# Mutating a minibinder against a DUF6894 domain-containing protein from Bosea

Target sequence: MPRYRFITNNGGDHAVEIECQDDKVAREEARKAFAEAAHDALVDADDFEMTMTVEAKGKVIYRARFSFDGGDVN

Starting binder sequence: MESILEALREAARSRDREEFAQAIKRIFAFIRSLSDEEKRELRELLKSADAKEARRQVRRELQEAYGIDPFFFALIYRRILEEI

This is the structural model for those sequences.
């Protein structure tokens, strides 16, 4: 199966490589994992930004950004 | 499922990246040793609300111990579930 790199800017330049059947599966897995991480961030913080990138053979095939700016209003 | 989450909790207490990597390898080896019937039983256990809460607790512990990125934790956990 092809290998994909999953990259985040949160906390530094880190990457995880995972084998996926094709680009569609890699995108779906990245989206699902990103949604879970965003849910966790939402319950813990009012102000944050998250990004992720999926690469195949050194080329970016998918990217996402999620930002949240919440807070009490006086 | 409890054995998988307990292995992850133990890895979090070690605070050693090499011990954490070995714990992940042991979890995959354990899953590969299961029969198809045992895997089906484990999948049904993972659908429970208790399993979802336990996942969040383990994620928090790993974040405190290793500073693991929540996105990377979600990828690893989903990969573990796919092996089942």
């Amino acid at each position: 199966m092809p290998r994909y790199r999953f990259i985040t800017n949160n906390g530094g330049d880190h990457a995880v490589e995972i084998e996926c059947q094709d680009d569609k599966v890699a995108r779906e897995e990245a989206r699902k994992a990103f949604a879970e991480a965003a849910h966790d961030a939402l319950v813990d913080a009012d102000d944050f930004e998250m990004t992720m990138t999926v690469e195949a053979k050194g080329k970016v095939i998918y990217r996402a950004r999620f930002s949240f700016d919440g807070g009490d209003v006086n | 499922m409890e054995s998988i989450l307990e292995a992850l909790r133990e890895a979090a207490r070690s605070r050693d990246r090499e011990e954490f990597a070995q714990a992940i390898k042991r979890i995959f080896a354990f899953i590969r040793s299961l029969s198809d019937e045992e895997k089906r039983e484990l999948r049904e256990l993972l659908k429970s609300a208790d399993a979802k809460e336990a996942r969040r607790q383990v994620r928090r512990e790993l974040q405190e111990a290793y500073g693991i990125d929540p996105f990377f934790f979600a990828l690893i956990y989903r990969r573990i579930l796919e092996e089942i």

The site on the target, a Bosea DUF6894 domain-containing protein, lay where a helix met strands. Its nonpolar center included target Ala30, Ala33 and Phe34 on the helix and Phe6, Val16, Ile18 and Met52 on the strands. Target Glu29, Glu36 and Asp40 formed an acidic border.

The 84-residue binder began with helix 5 against the center and helix 4 near the border. All structures and binding outcomes here were computed, and none was measured. Each step modified the best design up to that point, called the parent sequence.

## Step 1: R56A and F71I

Binder Arg56, which formed a salt bridge with target Asp40, became alanine. Binder Phe71, nestled among target Phe6, Ala30, Ala33, Phe34 and Met52, became isoleucine. Built from the starting sequence, this variant was predicted to be the weaker binder and was discarded.

It could not be placed reliably on the target. Isoleucine may have underfilled the space left by the ring, although the loss of the arginine could also have mattered.

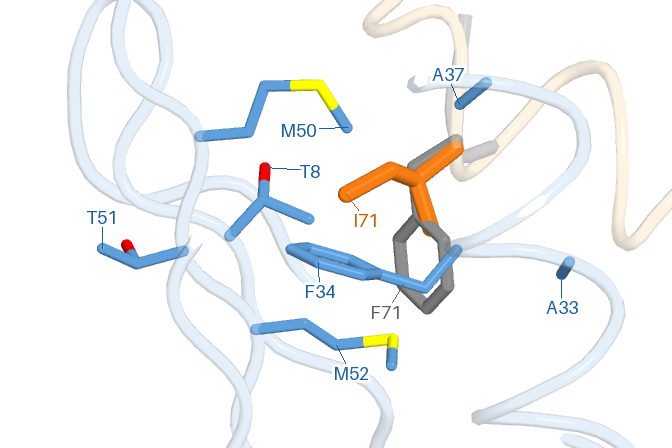
F71I near target Ala33, Phe34 and Met52, with the old side chain gray, the new one orange and target residues blue. The close-ups each come from a single predicted structure, whose polar contacts are dashed; the discussion ignores those that don't recur across predictions.

## Step 2: F72I and E82H

Binder Phe72 lay against target Phe6, Thr8, His14, Ala15 and Val16, while binder Glu82 sat near target Glu29. The predicted effect of F72I with E82H was to improve binding, and the variant became the parent sequence.

Binder Ile72 still touched target Thr8, Ala15 and Val16, and binder His82 packed against and hydrogen-bonded to target Glu29. Relieving repulsion between carboxylates plausibly helped, but neither mutation was tested alone.

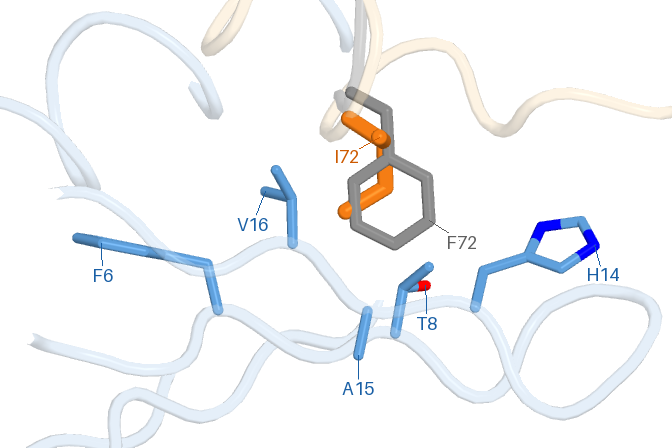
F72I beside target Thr8, Ala15 and Val16.

## Step 3: R55Y and L75Y

Tyrosine replaced both binder Arg55, which grazed target Glu36 and Asp40, and binder Leu75, which rested on target Phe6, Ile18 and Ala33. Modelled binding trailed far behind that of the parent sequence, which was retained.

No dependable bound structure emerged. A large ring with a polar hydroxyl may have crowded the nonpolar center, and R55Y also removed positive charge near the acidic border.

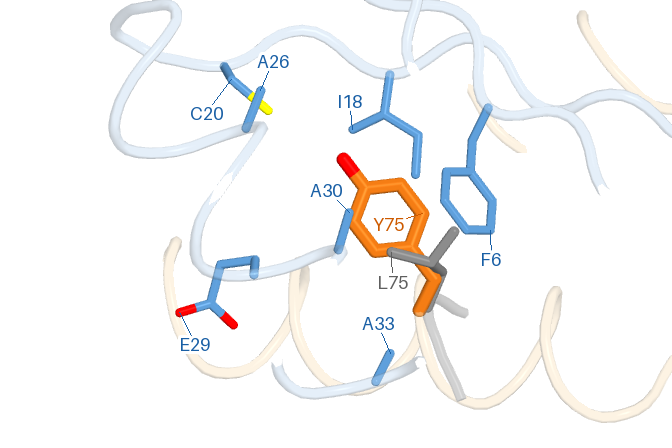
L75Y among target Phe6, Ile18, Ala30 and Ala33.

## Step 4: R59K

Binder Arg59, on helix 4, lay against target Asp40 and formed a salt bridge with it. According to the prediction, the R59K variant bound worse than the parent sequence, so it was set aside.

Its position on the target was uncertain, leaving no contacts to explain the loss. Lysine keeps arginine's charge, though with shorter reach and different hydrogen-bonding geometry.

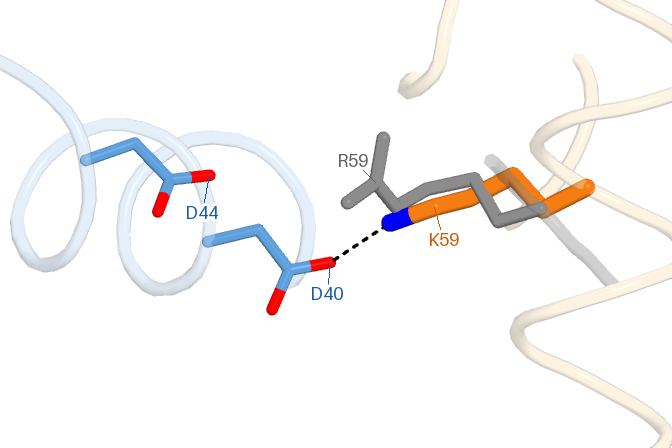
R59K with target Asp40 and Asp44.

## Step 5: D69P

Binder Asp69, in the loop before helix 5, touched and hydrogen-bonded to target Thr8. The D69P variant was computed to be neither stronger nor weaker than the parent sequence and was not adopted.

The proline rested against target Thr8, Gly11 and His14. Either this packing offset the missing hydrogen bond, or that bond had contributed little.

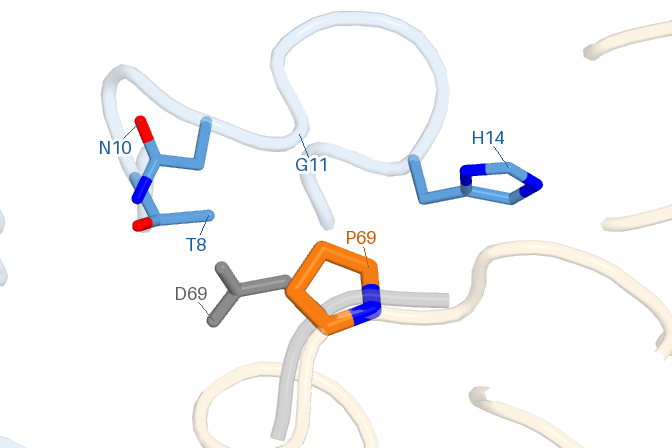
D69P near target Thr8, Gly11 and His14.

## Step 6: R59K and I72L

Lysine again replaced binder Arg59, the partner of target Asp40, while leucine replaced binder Ile72 over target Thr8, Ala15 and Val16. The expected effect was to reduce binding, and the parent sequence stood.

The modelled complex was too uncertain to interpret. Because R59K had been unfavorable alone, the result did not show that leucine was unsuitable.

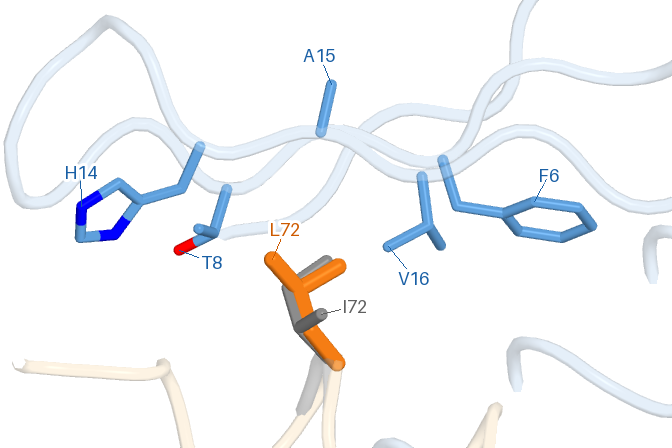
I72L alongside target Thr8, Ala15 and Val16.

## Step 7: I68A and L75R

Binder Ile68, a loop residue that brushed target His14, became alanine. Binder Leu75, against target Phe6, Ile18 and Ala33, became arginine. Predicted binding fell far short of that of the parent sequence, and both mutations were dropped.

The variant found no convincing placement. Burying a charge among nonpolar groups is costly, making L75R the likelier cause, although it was not isolated.

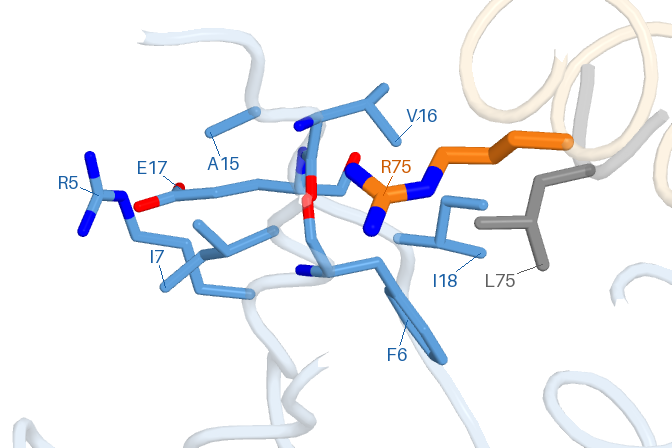
L75R, with the variant laid onto the earlier design's pose, near target Phe6, Val16 and Ile18.

## Step 8: R59S

Binder Arg59, salt-bridged to target Asp40, was shortened to serine. According to the prediction, this variant bound about as well as the parent sequence, which stayed in place.

The serine made no lasting contact, and binder Pro70 left target Ala37, but binder Arg56 now leaned on target Asp40. The salt bridge from position 59 thus appeared dispensable, perhaps because the neighboring arginine compensated.

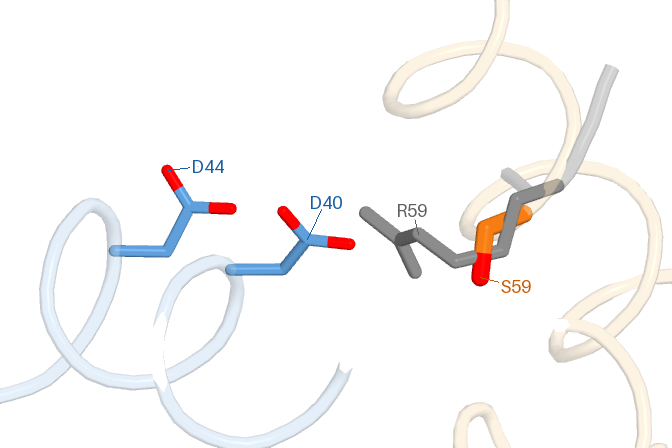
R59S with target Asp40 and Asp44.

## Step 9: A74K and R78Y

Binder Ala74 touched target Ala33. Binder Arg78 lay across target Lys32 and Ala33 and formed salt bridges with target Glu29 and Glu36. The variant carrying A74K and R78Y was predicted to be a weaker binder than the parent sequence and was rejected.

Binder Lys74 met target Ala33, Glu36 and Ala37 and paired with Asp40, while binder Tyr78 touched target Lys32 and hydrogen-bonded to Glu36. The arginine's salt bridges were gone, as was the hydrogen bond from binder His82 to target Glu29. Those losses may have outweighed the gains.

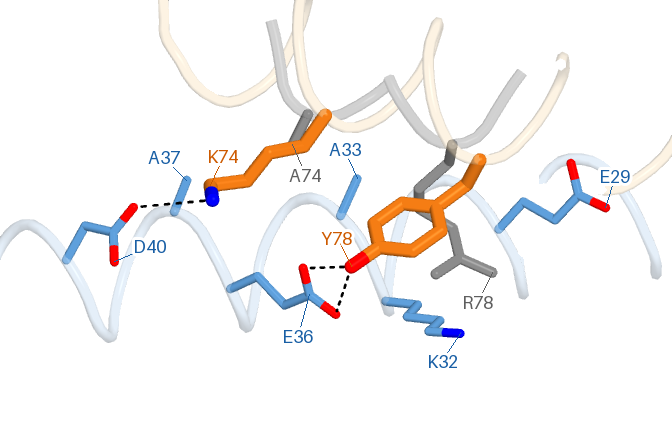
R78Y and A74K along target Glu29, Lys32, Glu36 and Asp40.

## Step 10: R78H

Binder Arg78, bridging target Glu29 and Glu36, was next changed alone, to histidine. The computed effect was to reduce binding, so the arginine stayed.

No trustworthy contacts could be assigned. Histidine is short and mostly neutral, and probably could not engage acids lying two helical turns apart.

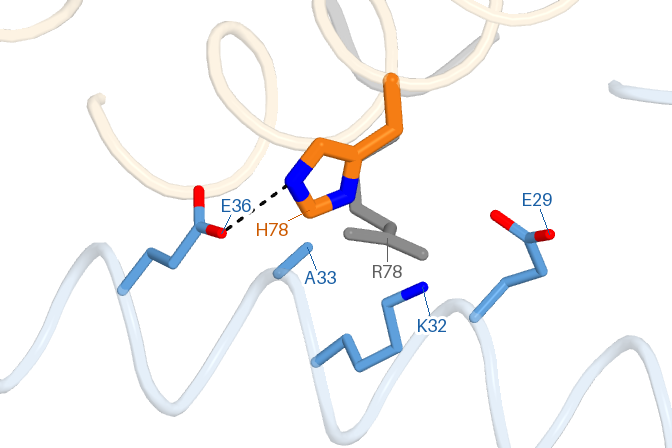
R78H beside target Glu29, Lys32 and Glu36.

## Step 11: F71M

Methionine replaced binder Phe71 amid target Phe6, Ala30, Ala33, Phe34 and Met52. Modelled binding trailed that of the parent sequence, and phenylalanine was kept.

The binding geometry was unresolved. Together with step 1, this suggested that nonpolar character was insufficient here and that the pocket preferred a broad, rigid ring.

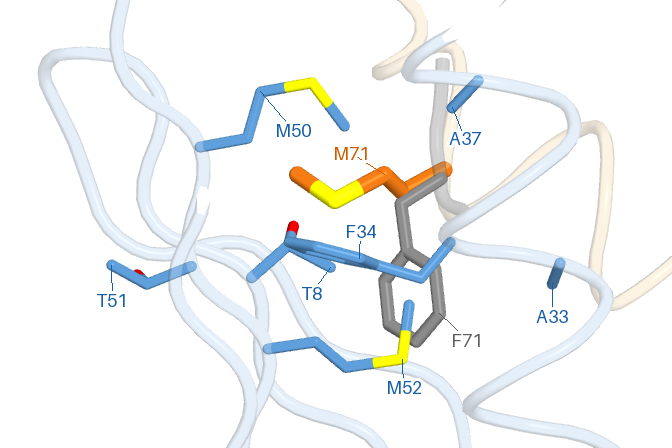
F71M near target Ala33, Phe34 and Met52.

## Step 12: R59L and I72V

Binder Arg59, paired with target Asp40, became leucine, and binder Ile72, on target Thr8, Ala15 and Val16, became valine. According to the prediction, the variant bound much like the parent sequence, and it was not carried forward.

The leucine touched target Asp40 without a salt bridge, and the valine met target His14 and Val16. A smaller beta-branched residue seemed tolerable at position 72, at least in this combination.

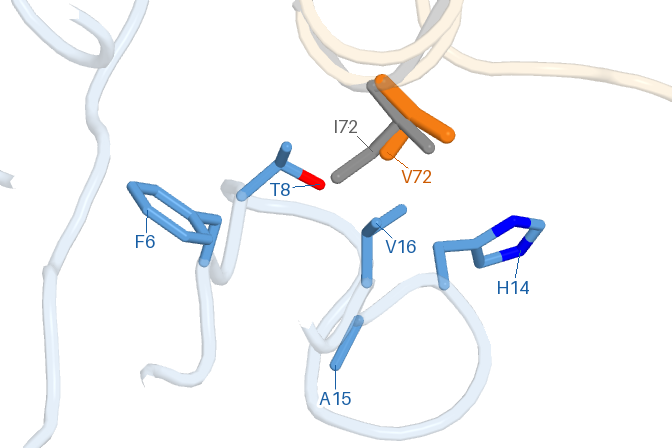
I72V beside target His14, Ala15 and Val16.

## Step 13: I68K and P70I

Binder Ile68 made only glancing contact with target His14, and binder Pro70 rested on target Ala37. The variant built with I68K and P70I was expected to be the weaker binder, leaving the parent sequence unchanged.

Its orientation on the target remained doubtful. Proline suits the start of a helix, so its removal may have disturbed helix 5, but the new lysine could equally have been responsible.

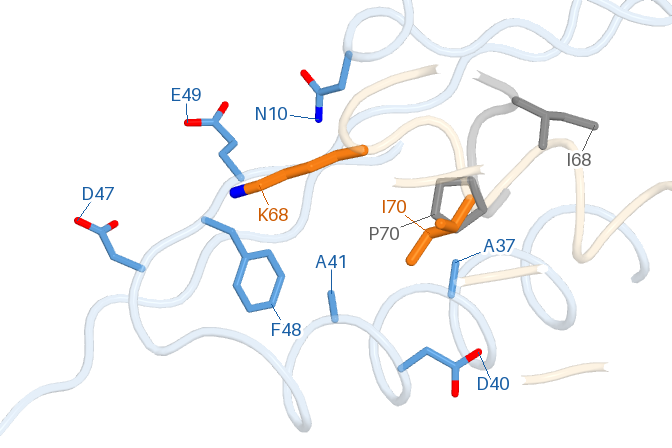
P70I and I68K near target Asn10, Ala37 and Asp40.

## Step 14: R59K and R79L

Binder Arg59, opposite target Asp40, became lysine, and binder Arg79, against target Ile18, became leucine. The predicted effect was to improve binding, and both mutations entered the parent sequence.

Binder Lys59 formed salt bridges with target Glu36 and Asp40, while binder Leu79 packed against target Ile18, Cys20 and Glu29. Among other shifts, binder Ile24 reached target Val16 and Ile18, and binder Phe71 lost target Phe6. Since R59K alone had been unfavorable, the gain probably depended on leucine suiting this largely nonpolar patch, though the mutations may have cooperated.

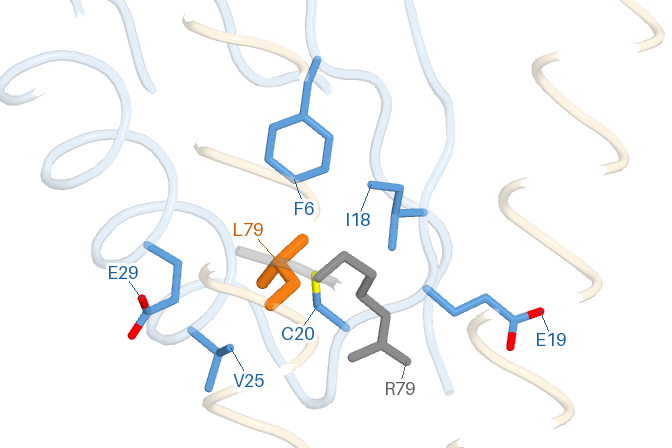
R79L among target Ile18, Cys20 and Glu29.

## Step 15: K59N and L75M

Asparagine replaced binder Lys59, which paired with target Glu36 and Asp40. Methionine replaced binder Leu75, now against target Phe6, Ile18, Ala30 and Ala33. Computed binding lagged behind that of the parent sequence, and neither mutation was kept.

The asparagine scarcely reached target Asp40, and the methionine touched target Phe6, Glu29, Ala30 and Ala33 but not Ile18. Lost charge pairing may have mattered, but position 59 had earlier tolerated neutral residues, so the longer methionine was also suspect.

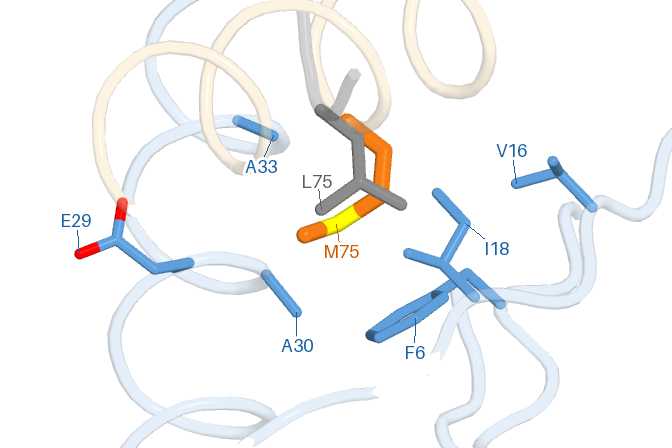
L75M near target Phe6, Glu29, Ala30 and Ala33.

## Step 16: L75V

Binder Leu75, contacting target Phe6, Ile18, Ala30 and Ala33, was trimmed to valine. According to the prediction, this variant bound better than the parent sequence, which it replaced.

The valine retained target Phe6, Ala30 and Ala33. Binder Phe71 regained target Phe6, and binder Ile72 gained target His14 and Ala15, although binder Asp69 lost its hydrogen bond to target Thr8 and binder Ile24 left target Ile18. The smaller side chain may have let helix 5 settle more closely.

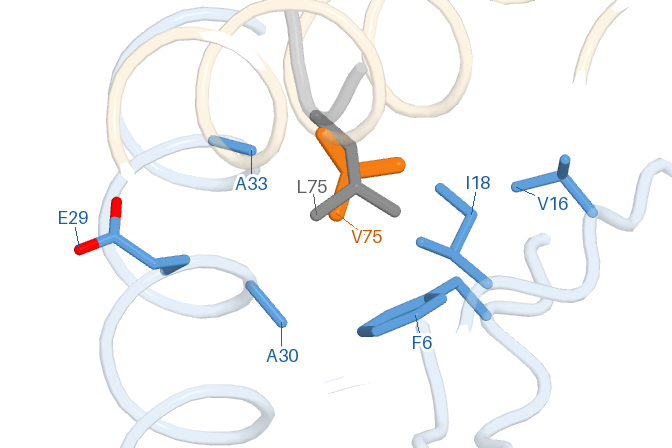
L75V among target Phe6, Ala30 and Ala33.

## Step 17: A23R

Binder Ala23, on helix 2, had no persistent contact with the target. The A23R variant, built from the parent sequence, was predicted to be the stronger binder and was kept.

The arginine made no consistent contact either, so the interface did not explain the gain.

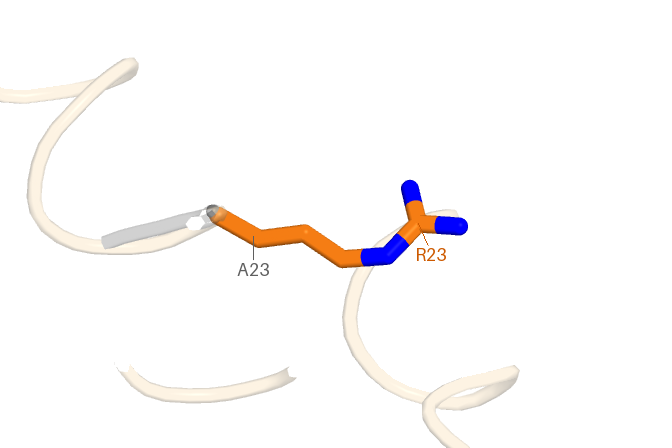
A23R on the binder, with no target residue close enough to be drawn.

## The design with A23R, R59K, F72I, L75V, R79L and E82H

Best sequence overall: MESILEALREAARSRDREEFAQRIKRIFAFIRSLSDEEKRELRELLKSADAKEARRQVKRELQEAYGIDPFIFAVIYRLILHEI

This design was predicted to bind far better than the starting one, and its interface was modelled with confidence. Helix 2 now contributed alongside helices 4 and 5: binder Arg17 and Arg32 formed salt bridges with target Asp13 and Glu19, respectively, and binder Phe28 lay on target Ile18. Binder His82 now rested on target Val25.

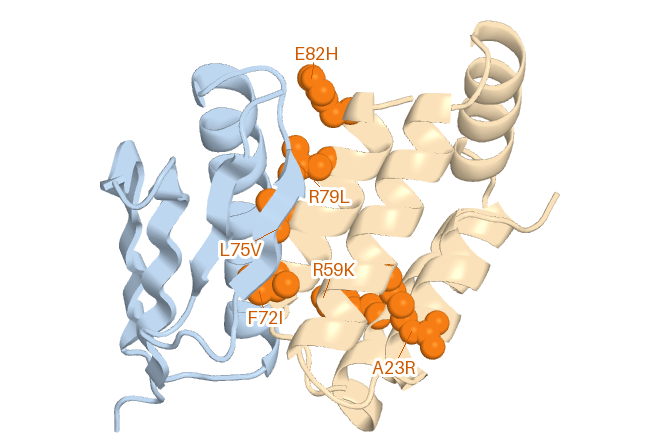
The final complex, with the target pale blue, the binder pale orange and side chains that differ from the start as orange spheres.

## What the target wanted from a binder

The predictions favored a nonpolar face on binder helix 5 with closely matched side-chain sizes. That meant phenylalanine at 71 between the target's helix and strands, a beta-branched residue at 72 over the strands, compact valine at 75 and leucine at 79. At the acidic border, they favored binder Arg78 spanning target Glu29 and Glu36, and possibly the absence of an acid at binder position 82. Binder position 69 accepted proline, while the preference at 59 depended on the accompanying mutations.

The predictions disfavored replacing binder Phe71 or Arg78, and changing Ile68 and Pro70 together. A bulky or charged side chain at binder position 75 appeared the main thing to avoid, since the largest predicted losses both included one, although each came with a second mutation.